Scientist: The target is a bacterial protein of the MoaD/ThiS family, and the binder is a nanobody.

Target sequence: MENFPKPIKIKIFYDKDLKEITQKNSEESIVSEGIYFIDLLYFIFSSYPEISKIFPPGKLGLLLNGERPNEFDILEDGDEVSLIGVKEVEETRWN

Starting nanobody: DVQLVESGGGLVQAGGSLRVSCAASGRTSSTSVMGWFRQAPGKEREFVAAIIWSLGLTYYADSVKGRFTISRDSAKNTVYLQMNSLKPEDTAVYYCAAGKDFLSADIDNPDDYDYWGQGTQVTVSS

Here is the predicted structure of the unmutated complex.
Amino acid sequence: MENFPKPIKIKIFYDKDLKEITQKNSEESIVSEGIYFIDLLYFIFSSYPEISKIFPPGKLGLLLNGERPNEFDILEDGDEVSLIGVKEVEETRWN
Amino acid sequence: DVQLVESGGGLVQAGGSLRVSCAASGRTSSTSVMGWFRQAPGKEREFVAAIIWSLGLTYYADSVKGRFTISRDSAKNTVYLQMNSLKPEDTAVYYCAAGKDFLSADIDNPDDYDYWGQGTQVTVSS
């Protein structure tokens, strides 16, 4: 059994701009322990292809437990991932 | 600590095809994005295409979309640019580039790429 990866739960949050694509504020994903942050991104982009088209690298903010992630950070049970449309979060400047 | 070597450039007639390659060596585990840029005489270096290594996602400049295809061979640490329907305007030195962190890089900004090859000349005659 020690060679069989265990399931873990990851919480994924979408900001207002990403909600336009996902139609939800958040969701839970079940993944295998020991996967990298980049593997979770692969699943998200496979589920919502428009995210990677509308928000290419440089236009998508990503947080792992409130911090800037590295591509090969290993995910742990209960990790929280946030996707943020980086176009103009400062659109809050005067509304 | 990453070396990039382009190959496959040459002379081709308009409407023809050519494939250029970029072999990466050294500490290749530190590269997360690879791209192609080109520079024609008297012009600025411009973005052509990029691939996110771990995801396989591809991005193209509008001027080459539908004609060029970027791809990878992970076993060889090699990126390819297949160029079809070539035009005289595609004549340039083609540079391979690699970046360490696609999560914060603008995919089309040469300043966000950390490693560069020496370039390979592609000439398209009419």

What is the site like?

Colleague: It combines the target's helical I38, D39, Y42, F45 and S52 with two loop stretches, P56 to G58 and R68 to F72. Numbering is sequential along each chain, not an antibody scheme. All structures and effects here are computed rather than measured, with each effect reflecting how a prediction model rates the interface.

Scientist: What happens with the nanobody substitutions S29->A and Y59->L?

Colleague: S29 in CDR1 grazes target F72, while Y59 in CDR2 hydrogen-bonds to the target's S52 backbone and rests on its P56 and P57. The mutant is predicted to destabilize the complex greatly, and has no reliable pose. Losing tyrosine's ring and hydroxyl may be the larger cost.

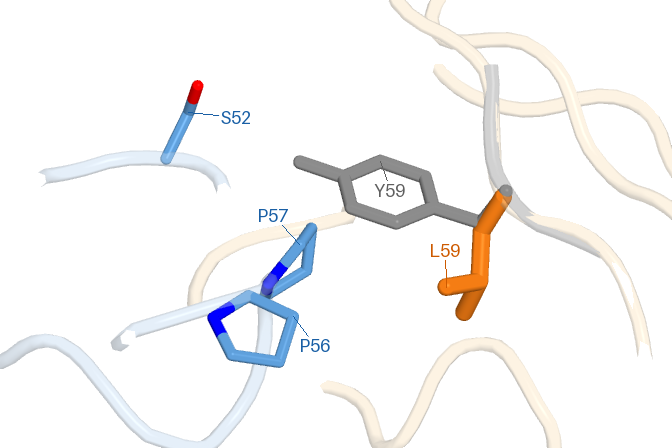
Y59->L is overlaid on the starting pose near target S52, P56 and P57, with the old side chain gray, the new orange and target residues blue. The close-ups each come from a single predicted structure, whose polar contacts are dashed; only those that persist from model to model count as bonds in the text.

Scientist: What about F102->E and A105->F in CDR3?

Colleague: F102 lies against target I38, P57 and E71, and A105 shares a backbone hydrogen bond with target G58. The modelled interface deteriorates sharply. The new contacts are uncertain, but glutamate would plausibly lose hydrophobic packing and repel target E71.

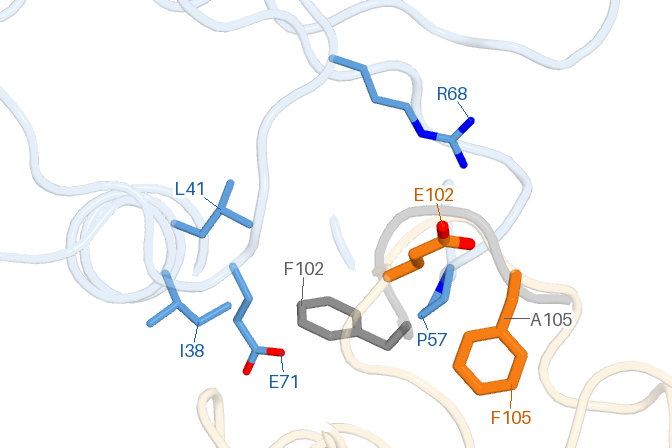
F102->E and A105->F are overlaid on the starting pose near target I38, P57, R68 and E71.

Scientist: And Y59->N with S104->A?

Colleague: Y59 covers the target's two loop prolines, and S104 in CDR3 hydrogen-bonds to target R68. This pair is expected to reduce affinity, with no dependable pose. Asparagine offers less packing surface and alanine has no hydroxyl, so either could contribute.

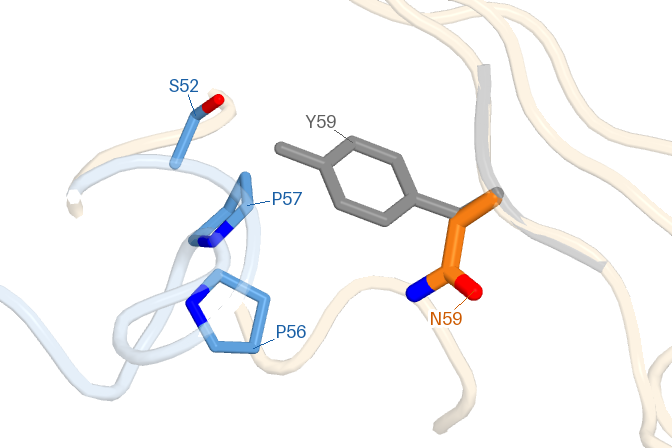
Y59->N is set on the starting pose beside target S52, P56 and P57.

Scientist: How do S54->L and L103->N fare?

Colleague: S54 in CDR2 hydrogen-bonds to target E71, and L103 in CDR3 nestles against target F37, P69, N70 and E71. Strong destabilization of the complex is predicted. The binder cannot be placed confidently, but burying a polar amide where leucine sat may be costly.

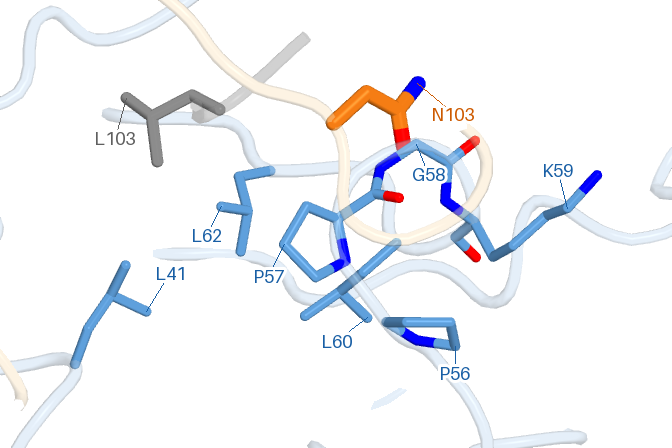
L103->N is set on the starting pose near target L41, P57, G58 and L62.

Scientist: Suppose CDR2 takes L55->Y and L57->A.

Colleague: Both leucines touch target F45, and L55 also meets target I38 and Y42. Affinity is expected to fall steeply, and the pose is unresolved. Tyrosine may crowd this hydrophobic patch, while alanine may leave it partly uncovered.

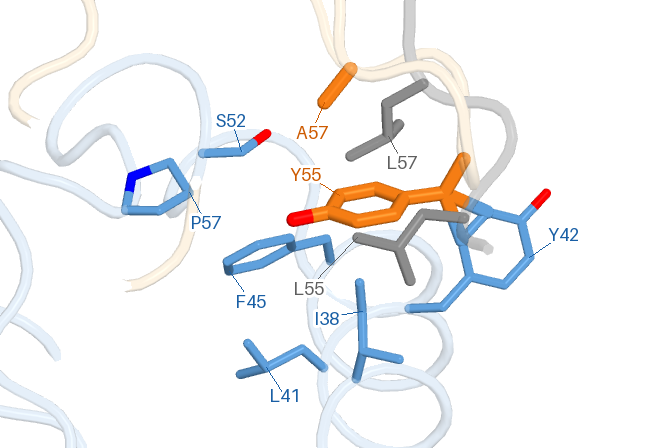
L55->Y and L57->A appear with target I38, Y42 and F45.

Scientist: What do S32->V and I107->K do?

Colleague: S32 in CDR1 hydrogen-bonds to target E71, and I107 in CDR3 leans on target P57. The modelled interface deteriorates severely, leaving no trustworthy arrangement. Valine's side chain cannot hydrogen-bond, and charged lysine probably suits a proline ring less well than isoleucine does.

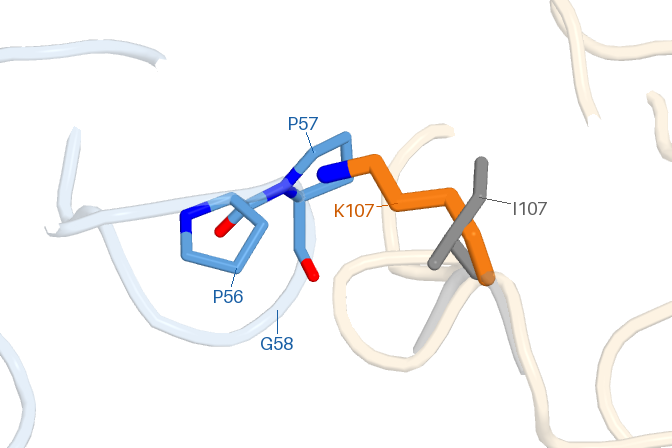
I107->K is overlaid on the starting pose by target P56, P57 and G58.

Scientist: How about F102->N with D106->E?

Colleague: F102 spans target I38, P57 and E71, whereas D106 in CDR3 only brushes target P57 and G58. The pair is predicted to destabilize the complex greatly. No clear pose emerges, though the missing aromatic ring seems the likelier cause.

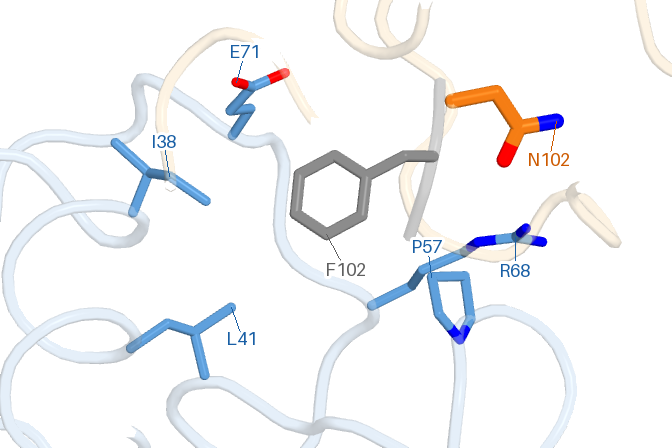
F102->N is placed on the starting pose among target I38, P57 and E71.

Scientist: And S32->T together with S54->R?

Colleague: Both serines hydrogen-bond to target E71. Expected affinity is about unchanged, so the starting design remains the running best. T32 keeps its bond and packs against target E71 and F72. R54 trades its bond for a salt bridge to target D39 and contact with target I38 and F72. Elsewhere, binder L55 reaches target L41, binder L57 meets target S52, and binder F102 gains a backbone hydrogen bond to target E71. The contacts do not explain the lack of gain.

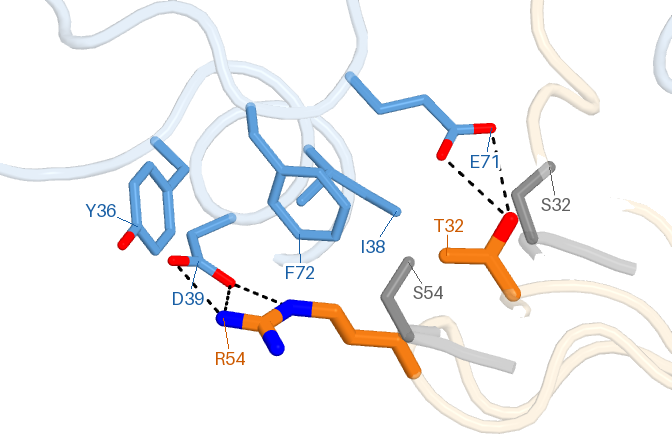
S54->R and S32->T are shown with target I38, D39, E71 and F72.

Scientist: What follows from S32->N and L103->N?

Colleague: S32 bonds to target E71, and L103 sits against target F37 and the P69 to E71 stretch. A large reduction in affinity is expected, without a settled pose. Both mutants carrying N103 fare badly, suggesting a need for a nonpolar residue, though neither isolates it.

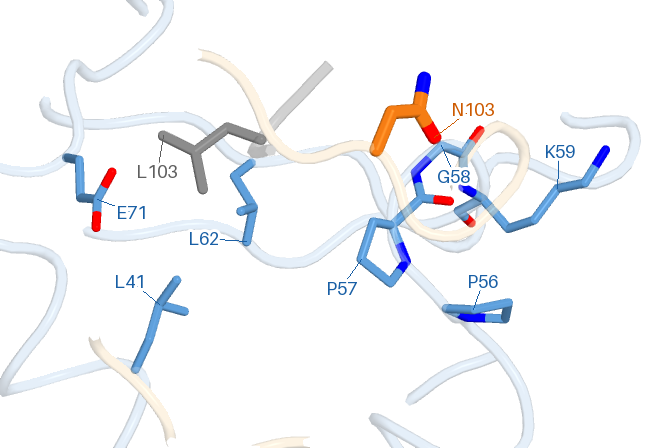
L103->N is overlaid on the starting pose near target L41, P57, L62 and E71.

Scientist: What about Y59->H and D106->S?

Colleague: Y59 engages the target's S52 backbone, P56 and P57, while D106 skims target P57 and G58. The modelled interface deteriorates badly, and the new contacts are unclear. Histidine is aromatic but may lack tyrosine's reach to that backbone.

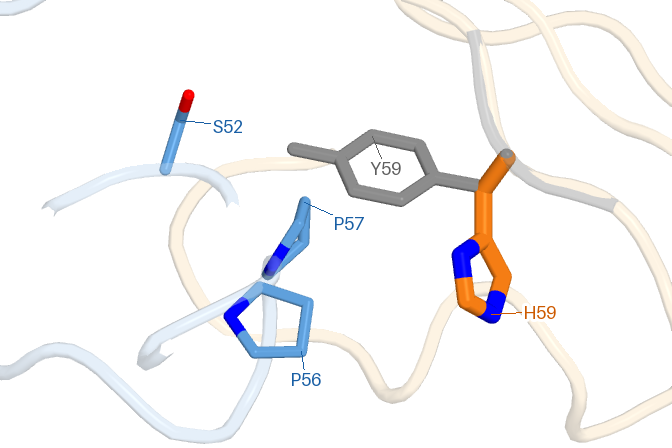
Y59->H is placed on the starting pose beside target S52, P56 and P57.

Scientist: How does S32->N do alongside S104->Q?

Colleague: These serines hydrogen-bond to target E71 and R68, respectively. The mutant is predicted to destabilize the complex, and its placement is doubtful. Amides can hydrogen-bond too, so their geometry may be the difficulty.

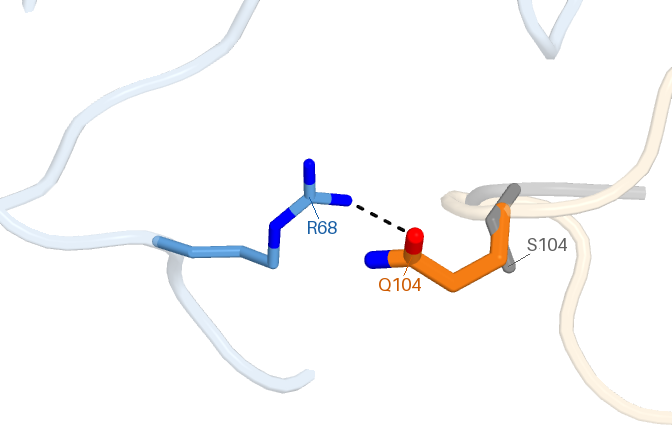
S104->Q appears next to target R68.

Scientist: And S29->N with Y59->T?

Colleague: S29 lightly touches target F72, and Y59 bridges target S52, P56 and P57. Reduced affinity is expected, again without a reliable pose. Threonine has a hydroxyl but, like the other replacements, is probably too short to do tyrosine's job.

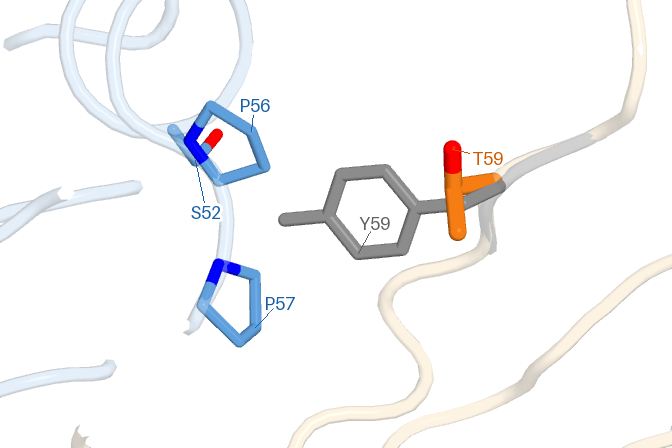
Y59->T is set on the starting pose near target S52, P56 and P57.

Scientist: What happens with S104->Y and A105->L?

Colleague: S104 hydrogen-bonds to target R68, and A105 pairs its backbone with that of target G58. The mutant is predicted to stabilize the complex greatly and becomes the running best, carrying both substitutions forward. Y104 lies against target R68 and hydrogen-bonds to the backbone of target P69, while L105 keeps the backbone pairing. Binder I107 gains a backbone-to-backbone bond with target P57, which binder F102 no longer touches. Tyrosine plausibly helps by offering arginine a flat face while its hydroxyl reaches farther, but leucine's share cannot be separated.

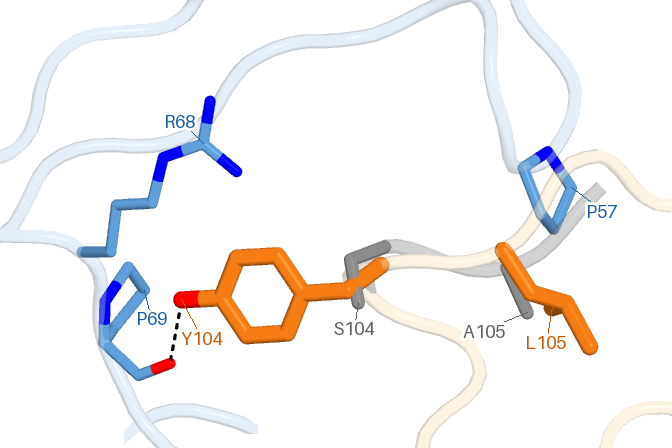
S104->Y and A105->L are shown with target P57, R68 and P69.

Scientist: On that background, what do S54->R and K100->R do?

Colleague: S54 bonds to target E71, and K100 in CDR3 has no consistent target contact. The modelled interface holds about level, so neither is kept. R54 again forms a salt bridge with target D39 and meets target I38 and F72, while R100 just grazes target E71. The new contacts may merely repay the lost hydrogen bond.

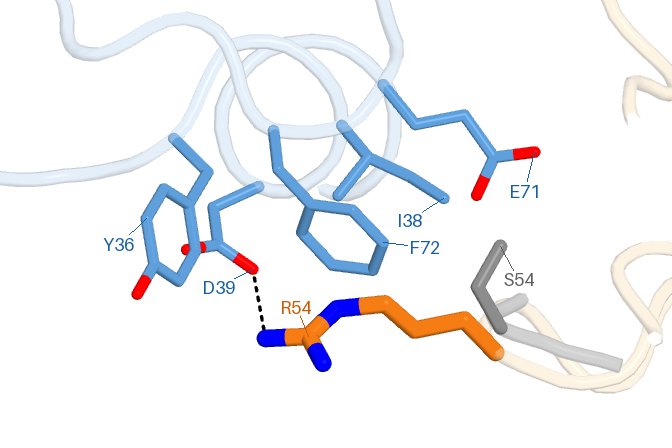
S54->R appears among target I38, D39, E71 and F72.

Scientist: How about F102->G with L105->A?

Colleague: F102 now rests on target I38 and E71, and L105 holds the backbone bond to target G58. This is expected to reduce affinity drastically, and no dependable pose remains. Glycine removes the ring and may loosen CDR3, though the return to alanine could also matter.

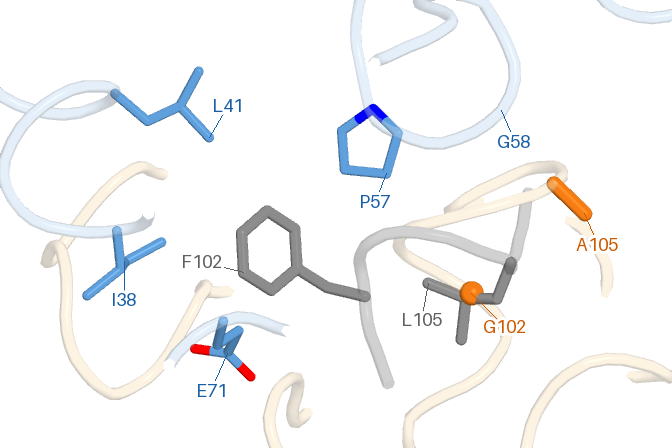
F102->G and L105->A are overlaid on the earlier pose near target I38, P57, G58 and E71.

Scientist: And V33->I with S54->R?

Colleague: V33 in CDR1 makes no lasting target contact, and S54 bonds to target E71. The modelled interface improves, and both substitutions join the running best. R54 makes its salt bridge to target D39 and packs against target I38 and F72. I33 only brushes target P57, and binder Y59 gains packing on target S52. Since the other R54 mutants are neutral, isoleucine may help by settling nearby loops, alone or with arginine, but its faint contact does not explain the gain.

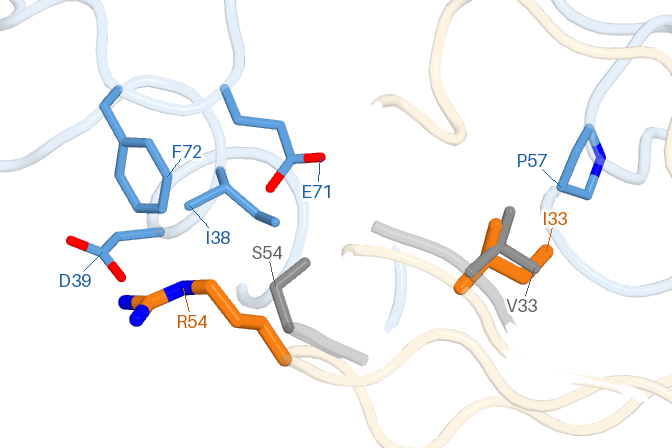
S54->R and V33->I are shown with target I38, D39, P57 and F72.

Scientist: Which design is best overall?

Colleague: The one carrying V33->I, S54->R, S104->Y and A105->L. Together they are expected to enhance affinity greatly over the start, although confidence in the predicted interface is moderate.

Its sequence is: DVQLVESGGGLVQAGGSLRVSCAASGRTSSTSIMGWFRQAPGKEREFVAAIIWRLGLTYYADSVKGRFTISRDSAKNTVYLQMNSLKPEDTAVYYCAAGKDFLYLDIDNPDDYDYWGQGTQVTVSS

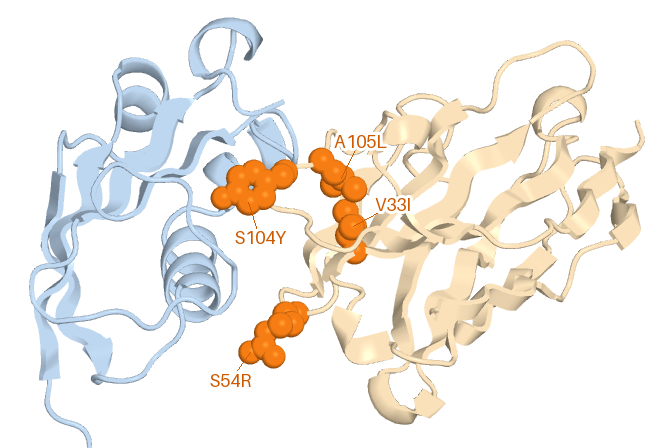
The whole final complex shows the target in pale blue, the binder in pale orange and the changed side chains as orange spheres.

Scientist: So what does this target want from a binder?

Colleague: The predictions favor hydrophobic cover with well-placed hydrogen bonds. In CDR2, that means leucines at 55 and 57 on the target's patch of I38, Y42 and F45, and tyrosine at 59 reaching across the target's prolines to its S52 backbone. In CDR3, they favor aromatic F102, nonpolar L103 and I107, and Y104 paired with L105, engaging target R68 and P69 while backbone bonds hold target P57 and G58. A small hydroxyl residue at binder position 32 suits target E71. Arginine at 54 complements target D39, though a gain appears only alongside binder I33.

They disfavor shortening binder Y59, removing the F102 ring, putting polar or charged residues at 103 or 107, reshaping the CDR2 leucine pair, and dropping the hydroxyl at 32. Every mutant changes two positions, so each single-position preference remains an inference.